# Notebook: a two-helix minibinder against a DUF2250 domain

The target is a DUF2250 domain-containing protein from Thermococci, a short chain that may be one domain of the full protein. "DUF" marks a domain of unknown function. The structures and the binding outcomes in these notes were all computed, not measured, so experiments could disagree with them.

Target sequence: MAKSPKLMALLKLIDDLGENAYWPQIVNKANNYGLKFIELRPLLEYALKKGYVREEGEIYVINVKIKR

The binder is a minibinder that lays two helices, helix 1 and helix 2, against the target.

Starting binder sequence: GHSSKRSIKKEIIEMLQRFLEQFQKFAEEIMERMKLLGDEDGEEEEIREMERILAIFERAMMKQFQKMLKQAKKMMRSN

Co-folded model of the target and the binder:
């Protein structure tokens, strides 16, 4: 399955936040990346399951390179 | 000892996460209802109404979340 545009937007958002990638901050910035609140949890759970994202302490960190 | 700055930050983040979890739960209930209606013929108007309700709910909840986040930022600067 190819990465969807919504998934790529989430990954870009998380990468852009860096050390500030707490869930509330991800939600706060999601609209800037074209993501609605209701889309975020399913996308994040998918990204975690596929290993595109991991948890490090209280933040999320990407595990893949993102085309800019 | 006294709470550290990191401990207070963690508590604030957890409070915000609990708020978002409650709103996620309501949104998921609405979306589940819409999926069930989508499997039934003749329910298109009810689905459209529920989509409108979900949009209104999401907008209101995000406004409340932004207020809470603004307050949380103030608290973290004060500590």
């Amino acid at each position: 399955m190819a990465k969807s545009p919504k998934l790529m937007a989430l990954l870009k958002l998380i990468d852009d936040l860096g050390e500030n990638a707490y869930w509330p901050q991800i939600v706060n910035k999601a609209n800037n990346y074209g993501l609605k609140f209701i889309e975020l949890r399913p996308l994040l759970e998918y990204a975690l399951k596929k290993g595109y994202v991991r948890e490090e302490g209280e933040i999320y960190v990407i595990n893949v390179k993102i085309k800019r | 000892g006294h709470s550290s700055k990191r401990s207070i930050k963690k508590e604030i983040i957890e409070m915000l996460q609990r708020f978002l979890e409650q709103f996620q739960k309501f949104a998921e209930e609405i979306m589940e209802r819409m999926k069930l209606l989508g499997d039934e013929d003749g329910e298109e108007e009810e689905i459209r109404e529920m989509e409108r309700i979900l949009a209104i709910f999401e907008r209101a909840m995000m406004k409340q979340f932004q207020k809470m986040l603004k307050q949380a930022k103030k608290m973290m600067r004060s500590n």

## The site

The site on the target is mostly helical. W23, P24, Q25, V27, N28, K29, N31, F37, I38, R41 and P42 lie in helices, while Y22, K36 and E58 lie in loops. Its character is mixed: a greasy strip of P24, V27, F37 and I38, with polar N28 at one side and the positive charges of K36 and R41 nearby.

In the starting model, helix 1 of the binder set I13, L16, L20 and F23 along Y22, P24, V27 and F37. Helix 2 added L54 on I38, M62 on V27 and F37, and F65 on P24, V27 and N28. Binder E58 also made a hydrogen bond to the backbone of target F37. Each trial below was built on the running best and compared with it.

## Trial 1: K9→R, I13→F, E58→K

Two swaps fell in helix 1 and one in helix 2. The predicted verdict on K9→R, I13→F and E58→K together was strongly reduced binding, so the start remained the running best. Before the swaps, K9 lay against target Y22, I13 against Y22 and P24, and E58 bonded to the backbone of F37 while touching F37 and I38. The variant gave no reliable model of the complex, so its new contacts are unknown. K9→R kept the positive charge, I13→F enlarged a greasy side chain, and E58→K reversed a charge. The reversal may have hurt by removing the acid that held the F37 backbone, but the trial cannot separate the three.

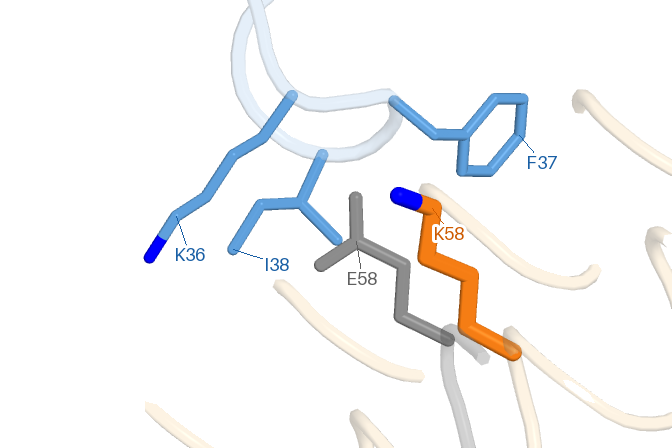
Close-up of E58→K laid onto the earlier design's pose, with the old side chain in gray, the new one in orange and target residues K36, F37 and I38 in blue. Only one of the repeated predictions is pictured each time, with dashes for its possible hydrogen bonds; the discussion ignores those that don't recur across predictions.

## Trial 2: L69→M

Position 69 is near the end of helix 2. The L69→M variant of the binder was predicted to engage the target more strongly than the running best did, and it became the new running best. L69 had rested on target N28 alone. M69 kept that contact and also reached P24 and Q25. A likely reason is that methionine's long, flexible, greasy side chain can cover more of this edge. The gain came despite contacts lost elsewhere in the model: Q24 with R41, L54 with I38, and the hydrogen bond from Q66 to N28.

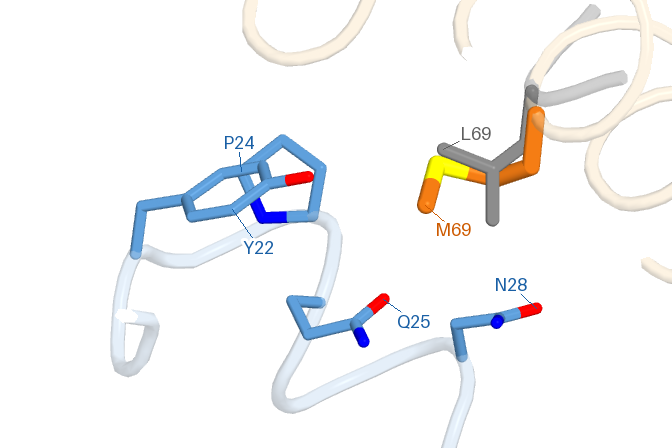
Close-up of L69→M with target residues Y22, P24, Q25 and N28.

## Trial 3: Q24→K, A27→S, E58→F

Here two helix 1 positions and one helix 2 position changed at once. As a variant of the running best, the binder with Q24→K, A27→S and E58→F was computed to be a far weaker binder of the target, and it was set aside. Q24 had been lying on target F37, A27 had only grazed I38, and E58 had held the backbone of F37. None of the replacements could be placed with confidence. Phenylalanine at 58 cannot make the side-chain hydrogen bond that glutamate made, which may have contributed. K24 also put a positive charge in the neighborhood of R41, and the blame cannot be divided.

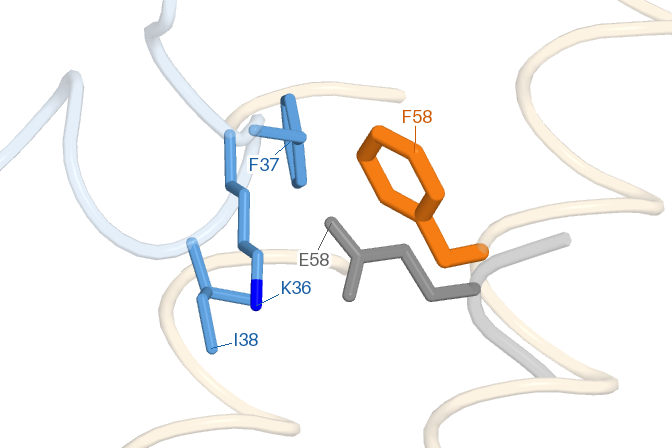
Close-up of E58→F laid onto the earlier design's pose, with target residues K36, F37 and I38.

## Trial 4: F65→T

Position 65 sits in the middle of the helix 2 contact surface. Predicted binding by the F65→T variant trailed that of the running best by a wide margin, and the running best stood. F65 had covered target P24, V27 and N28, joining the greasy strip to its polar edge. With threonine there, the complex could no longer be modelled reliably. This was a single swap, so the predicted loss belongs to it. The probable cause is size: threonine is much smaller than phenylalanine, has no aromatic ring, and would leave much of that surface uncovered.

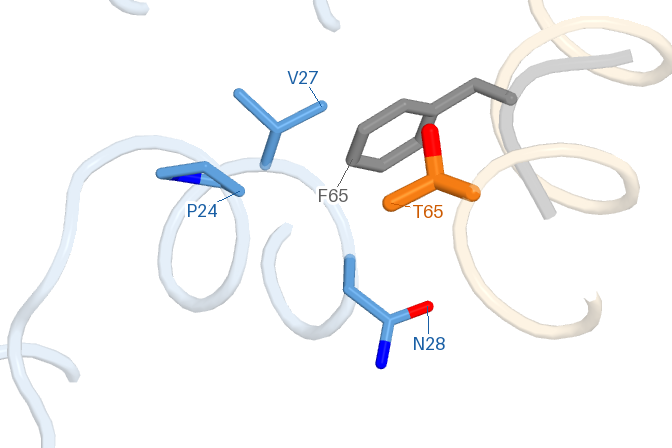
Close-up of F65→T with target residues P24, V27 and N28.

## Trial 5: Q17→N, Q24→E, M61→V

Two swaps were in helix 1 and the third in helix 2. With Q17→N, Q24→E and M61→V, the modelled association of this binder with the target seemed to improve plainly, and all three were carried forward. N17 stayed on target P24, as Q17 had. Q24 had touched only F37, whereas E24 also formed a hydrogen bond to W23 and a salt bridge with R41. V61 settled on F37, where M61 had held no steady contact in the running best. One contact, L20 with W23, was lost. The new pairing of opposite charges at E24 and R41 is a plausible source of the gain, but the three swaps arrived together and the credit is shared.

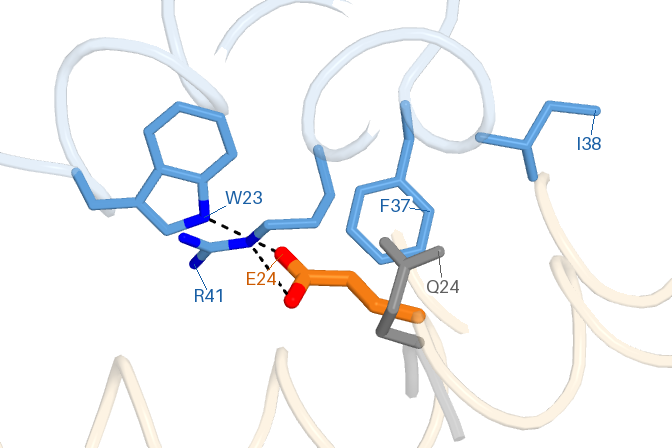
Close-up of Q24→E with target residues W23, F37, I38 and R41.

## Trial 6: F23→W

F23 is a helix 1 residue that faces target F37. The predicted verdict on F23→W was essentially unchanged binding, and the running best was kept as it was. The contacts tell the same story: F23 lay on F37, and W23 of the binder did too. Both side chains are large, greasy and aromatic, so tryptophan probably offers F37 much the same kind of surface. Its extra bulk brought no predicted benefit.

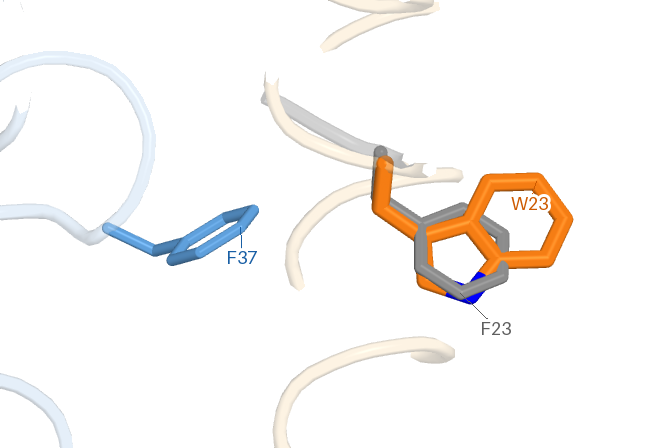
Close-up of F23→W in the binder with target residue F37.

## Trial 7: I13→L, L16→R, E58→R

Helix 1 took the first two swaps and helix 2 the third. The variant carrying I13→L, L16→R and E58→R was predicted to engage the target far less strongly than the running best did, and none of the three was kept. I13 had rested on target Y22 and P24, L16 on P24, and E58 on F37 and I38 with its bond to the F37 backbone. No dependable pose came back. I13→L was the mildest change, one greasy side chain for another of the same size. The other two put positive charge where there had been a greasy side chain and an acid, and either could have done harm.

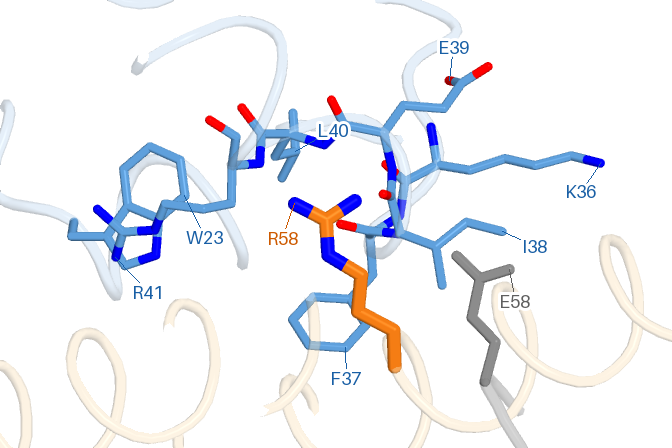
Close-up of E58→R laid onto the earlier design's pose, with target residues W23, K36, F37, I38, E39, L40 and R41.

## Trial 8: E24→N

This swap returned to helix 1 position 24, which held glutamate in the running best. As a variant of the running best, E24→N was computed to be a much weaker binder of the target, so E24 stayed. The glutamate had bonded to target W23, paired its charge with R41 and lain against F37. Asparagine only brushed F37 and R41. Contacts from A27 to I38 and from V61 to F37 disappeared as well. Asparagine is shorter and uncharged, so it cannot form a salt bridge with R41, and that is the simplest reading of the loss.

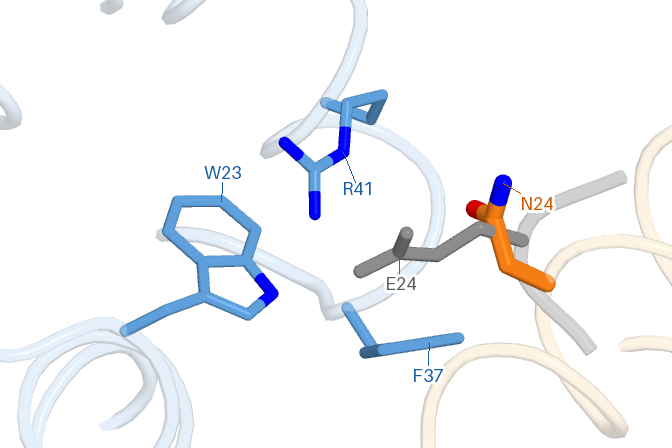
Close-up of E24→N with target residues W23, F37 and R41.

## Trial 9: L20→N

L20 is at the center of the helix 1 contact surface. Predicted binding by the L20→N variant trailed that of the running best by a large margin, and L20 was retained. The leucine had nestled against target P24, V27 and F37, all greasy. The asparagine variant yielded no trustworthy complex. The likely reason is polarity: asparagine's amide would be placed against a surface that offers it little in return.

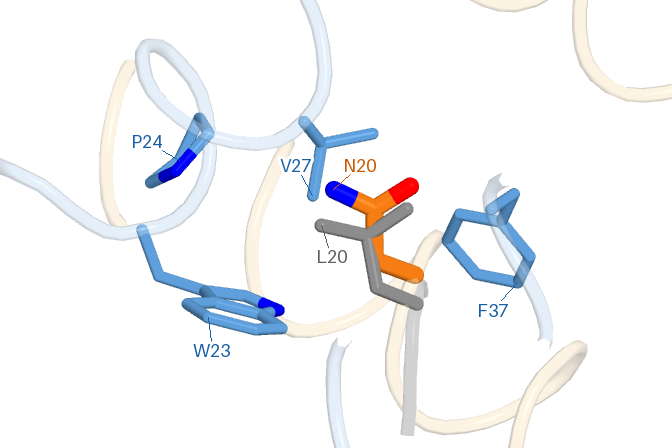
Close-up of L20→N with target residues W23, P24, V27 and F37.

## Trial 10: L16→R

L16 lies one helical turn before L20, facing target P24. With L16→R, the association of this binder with the target seemed, in the computation, to deteriorate severely, and the leucine was kept. L16 had rested on P24, and with arginine there the model lost its confident pose. A charged side chain probably suits the greasy face of P24 poorly. This trial tested the swap alone, so L16→R would have been damaging enough to account for a large loss in trial 7, whatever its partners did.

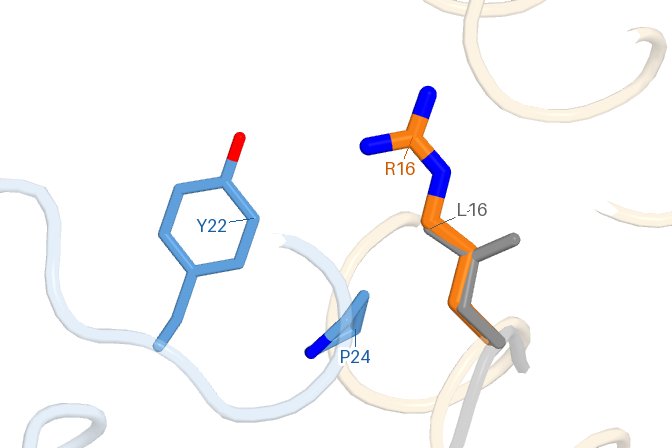
Close-up of L16→R with target residues Y22 and P24.

## Trial 11: L20→F

Position 20 was tried again, this time with a larger greasy side chain. The predicted verdict on L20→F was greatly reduced binding, and L20 stayed in place. The contacts alone do not explain this. F20 kept P24, V27 and F37 of the target and added W23, and binder Q66 regained a hydrogen bond to N28. The only listed loss was M69's contact with N28. Perhaps the bulkier ring fits the space less well than leucine, but that is a guess.

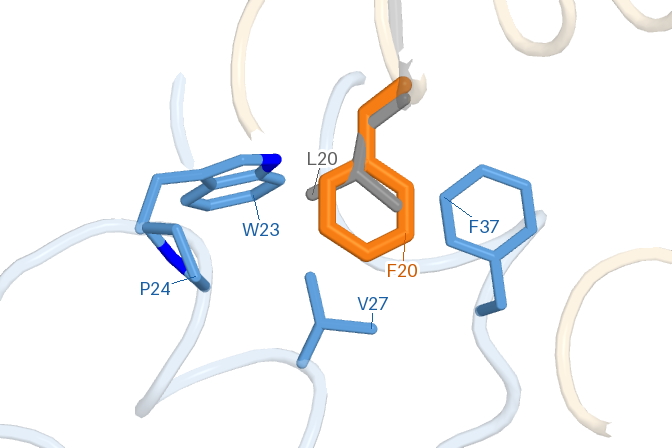
Close-up of L20→F with target residues W23, P24, V27 and F37.

## Trial 12: E58→L

This swap changed helix 2 position 58 on its own. The E58→L variant was predicted to engage the target far less strongly than the running best did, so the glutamate remained. E58 had made its hydrogen bond to the backbone of target F37 and lain on F37 and I38. Leucine gave no confident pose. It is greasy enough to sit near F37 and I38, but it has neither the charge nor the hydrogen-bonding ability of glutamate, and that shortfall is the likely problem.

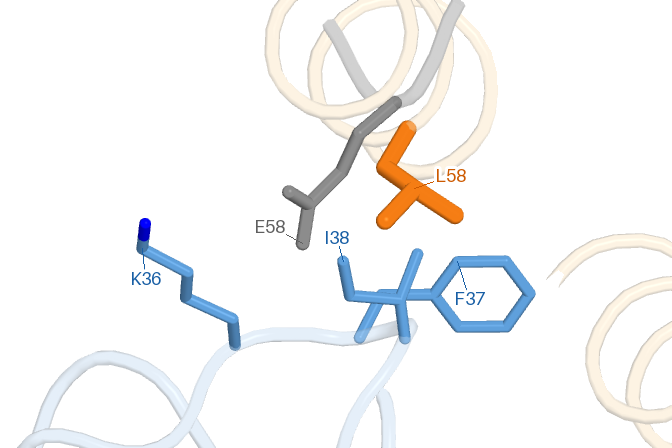
Close-up of E58→L laid onto the earlier design's pose, with target residues K36, F37 and I38.

## Trial 13: E58→D

Position 58 now received the other acidic residue. As a variant of the running best, E58→D was predicted to be a plainly stronger binder of the target, and it became the new running best. D58 kept the hydrogen bond to the backbone of F37, added one to the backbone of I38, and touched K36 as well as F37 and I38. Nearby, L54 and F57 of the binder both came to rest on I38. Aspartate keeps the negative charge on a shorter side chain, which seems to suit this spot beside the positively charged K36.

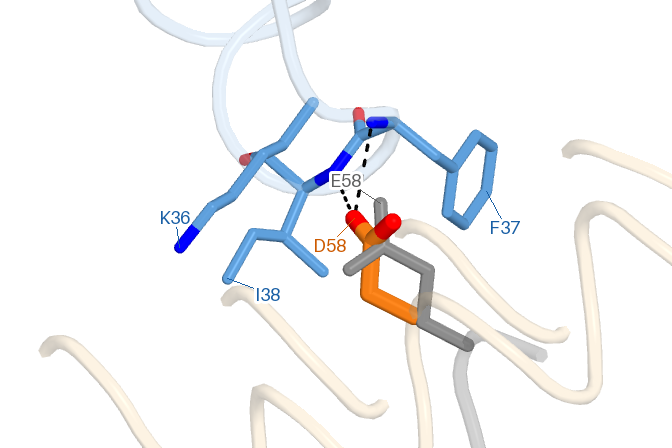
Close-up of E58→D with target residues K36, F37 and I38.

## Trial 14: I53→D

I53 is in helix 2, away from the target. Predicted binding by the I53→D variant resembled that of the running best, which was left unchanged. Neither isoleucine nor aspartate held any steady contact with the target. That probably explains why even a change from greasy to charged made so little difference.

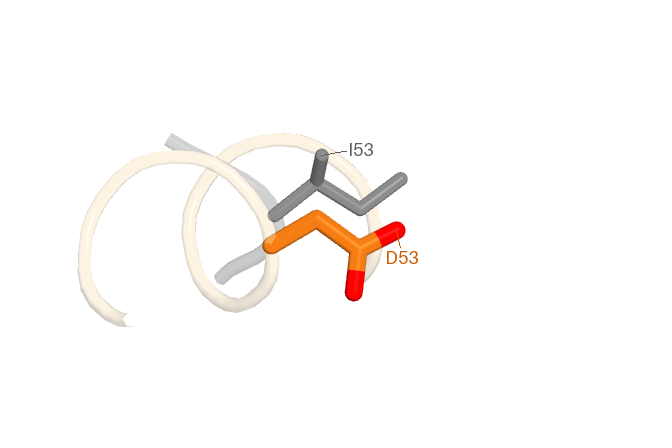
Close-up of I53→D, with no target residue close enough to be drawn.

## Trial 15: L20→A, F23→N, Q66→E

Two helix 1 swaps were joined by one in helix 2. With L20→A, F23→N and Q66→E, the modelled association of this binder with the target seemed to deteriorate badly, and all three were dropped. L20 had covered target P24, V27 and F37, while A20 only grazed W23 and F37. N23 still met F37, and E66 kept no more than a slight touch on N28. F65 also lost its contact with N28. The shrunken greasy surface at position 20 is a reasonable suspect, though the swaps were not tested apart here.

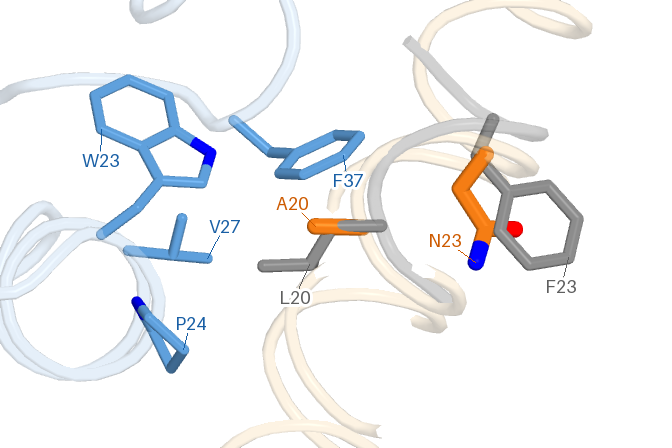
Close-up of L20→A and F23→N with target residues W23, P24, V27 and F37.

## Trial 16: Q66→H

Q66 is on helix 2, near the polar edge of the site. The predicted verdict on Q66→H was binding about the same as before, so the running best did not change. Q66 had only skimmed target N28 and N31. H66 lay on N28 and made a hydrogen bond to its backbone, and F57 gained a contact with F37. These additions brought no clear predicted gain, and the contacts do not show why.

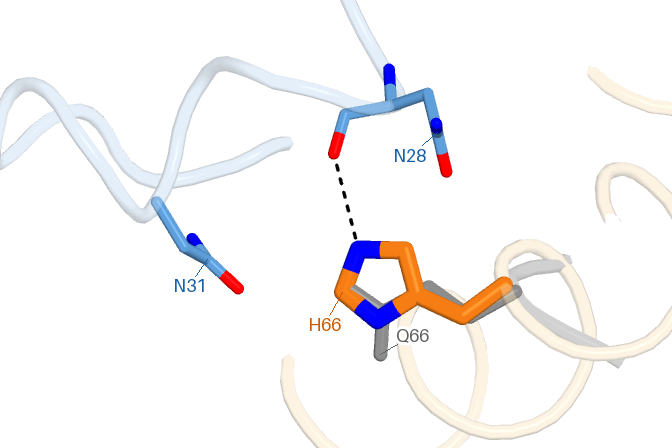
Close-up of Q66→H with target residues N28 and N31.

## Trial 17: L54→D

L54 is a helix 2 residue that rests on target I38. The L54→D variant was predicted to engage the target far less strongly than the running best did, and L54 was kept. With aspartate there, no confident pose remained. The probable reason is that a charged side chain makes a poor partner for greasy I38.

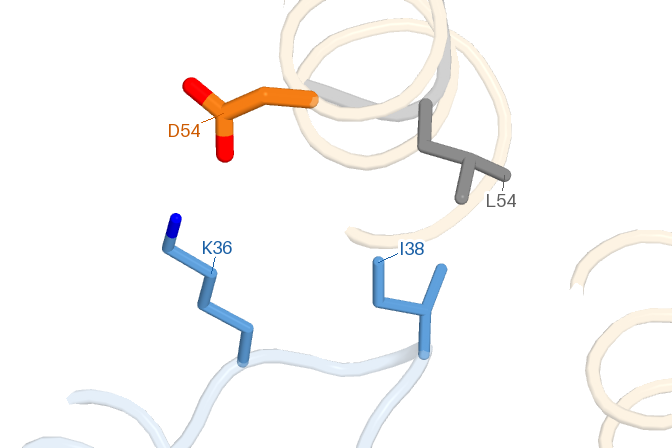
Close-up of L54→D laid onto the earlier design's pose, with target residues K36 and I38.

## The overall best

The best design was the one from trial 13, which carries Q17→N, Q24→E, E58→D, M61→V and L69→M. It was predicted to bind far better than the start.

Final binder sequence: GHSSKRSIKKEIIEMLNRFLEQFEKFAEEIMERMKLLGDEDGEEEEIREMERILAIFDRAVMKQFQKMMKQAKKMMRSN

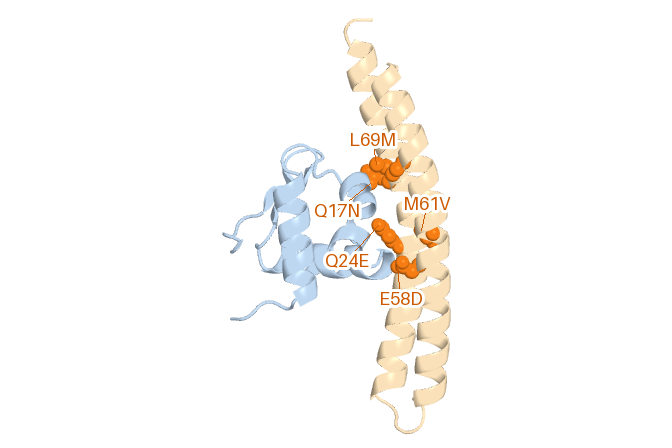
The whole final complex, with the target in pale blue, the binder in pale orange and the side chains that differ from the start as orange spheres.

## What this target wants from a binder

The predictions favor a greasy core flanked by well-placed acids. On helix 1, position 20 should stay leucine: asparagine and phenylalanine each failed alone in the model, and alanine failed in company. Position 16 needs a greasy side chain against P24, not arginine. Position 23 accepts phenylalanine or tryptophan against F37. On helix 2, F65 should remain large and aromatic over P24, V27 and N28, and L54 should remain greasy over I38. Methionine at 69 is favored over leucine for its reach along P24, Q25 and N28.

The acids matter just as much. Position 24 favors glutamate, facing W23 and R41, and losing its charge to asparagine was costly in the model. Position 58 favors aspartate, then glutamate, bonded to the backbone beside K36. Leucine failed there alone, and lysine, arginine and phenylalanine each failed within combinations.

Some lessons remain open. N17 and V61 came in alongside E24, so their own worth is unknown, and the swaps at 9, 13 and 27 were never tested alone. Position 66 tolerated histidine, and position 53, away from the target, tolerated aspartate, so both look freer to vary. The main things to avoid are charged or polar side chains against P24, V27 and I38, and positive or greasy ones at 58. A longer list of contacts is also no guarantee: L20→F gained some and was still predicted to bind much worse.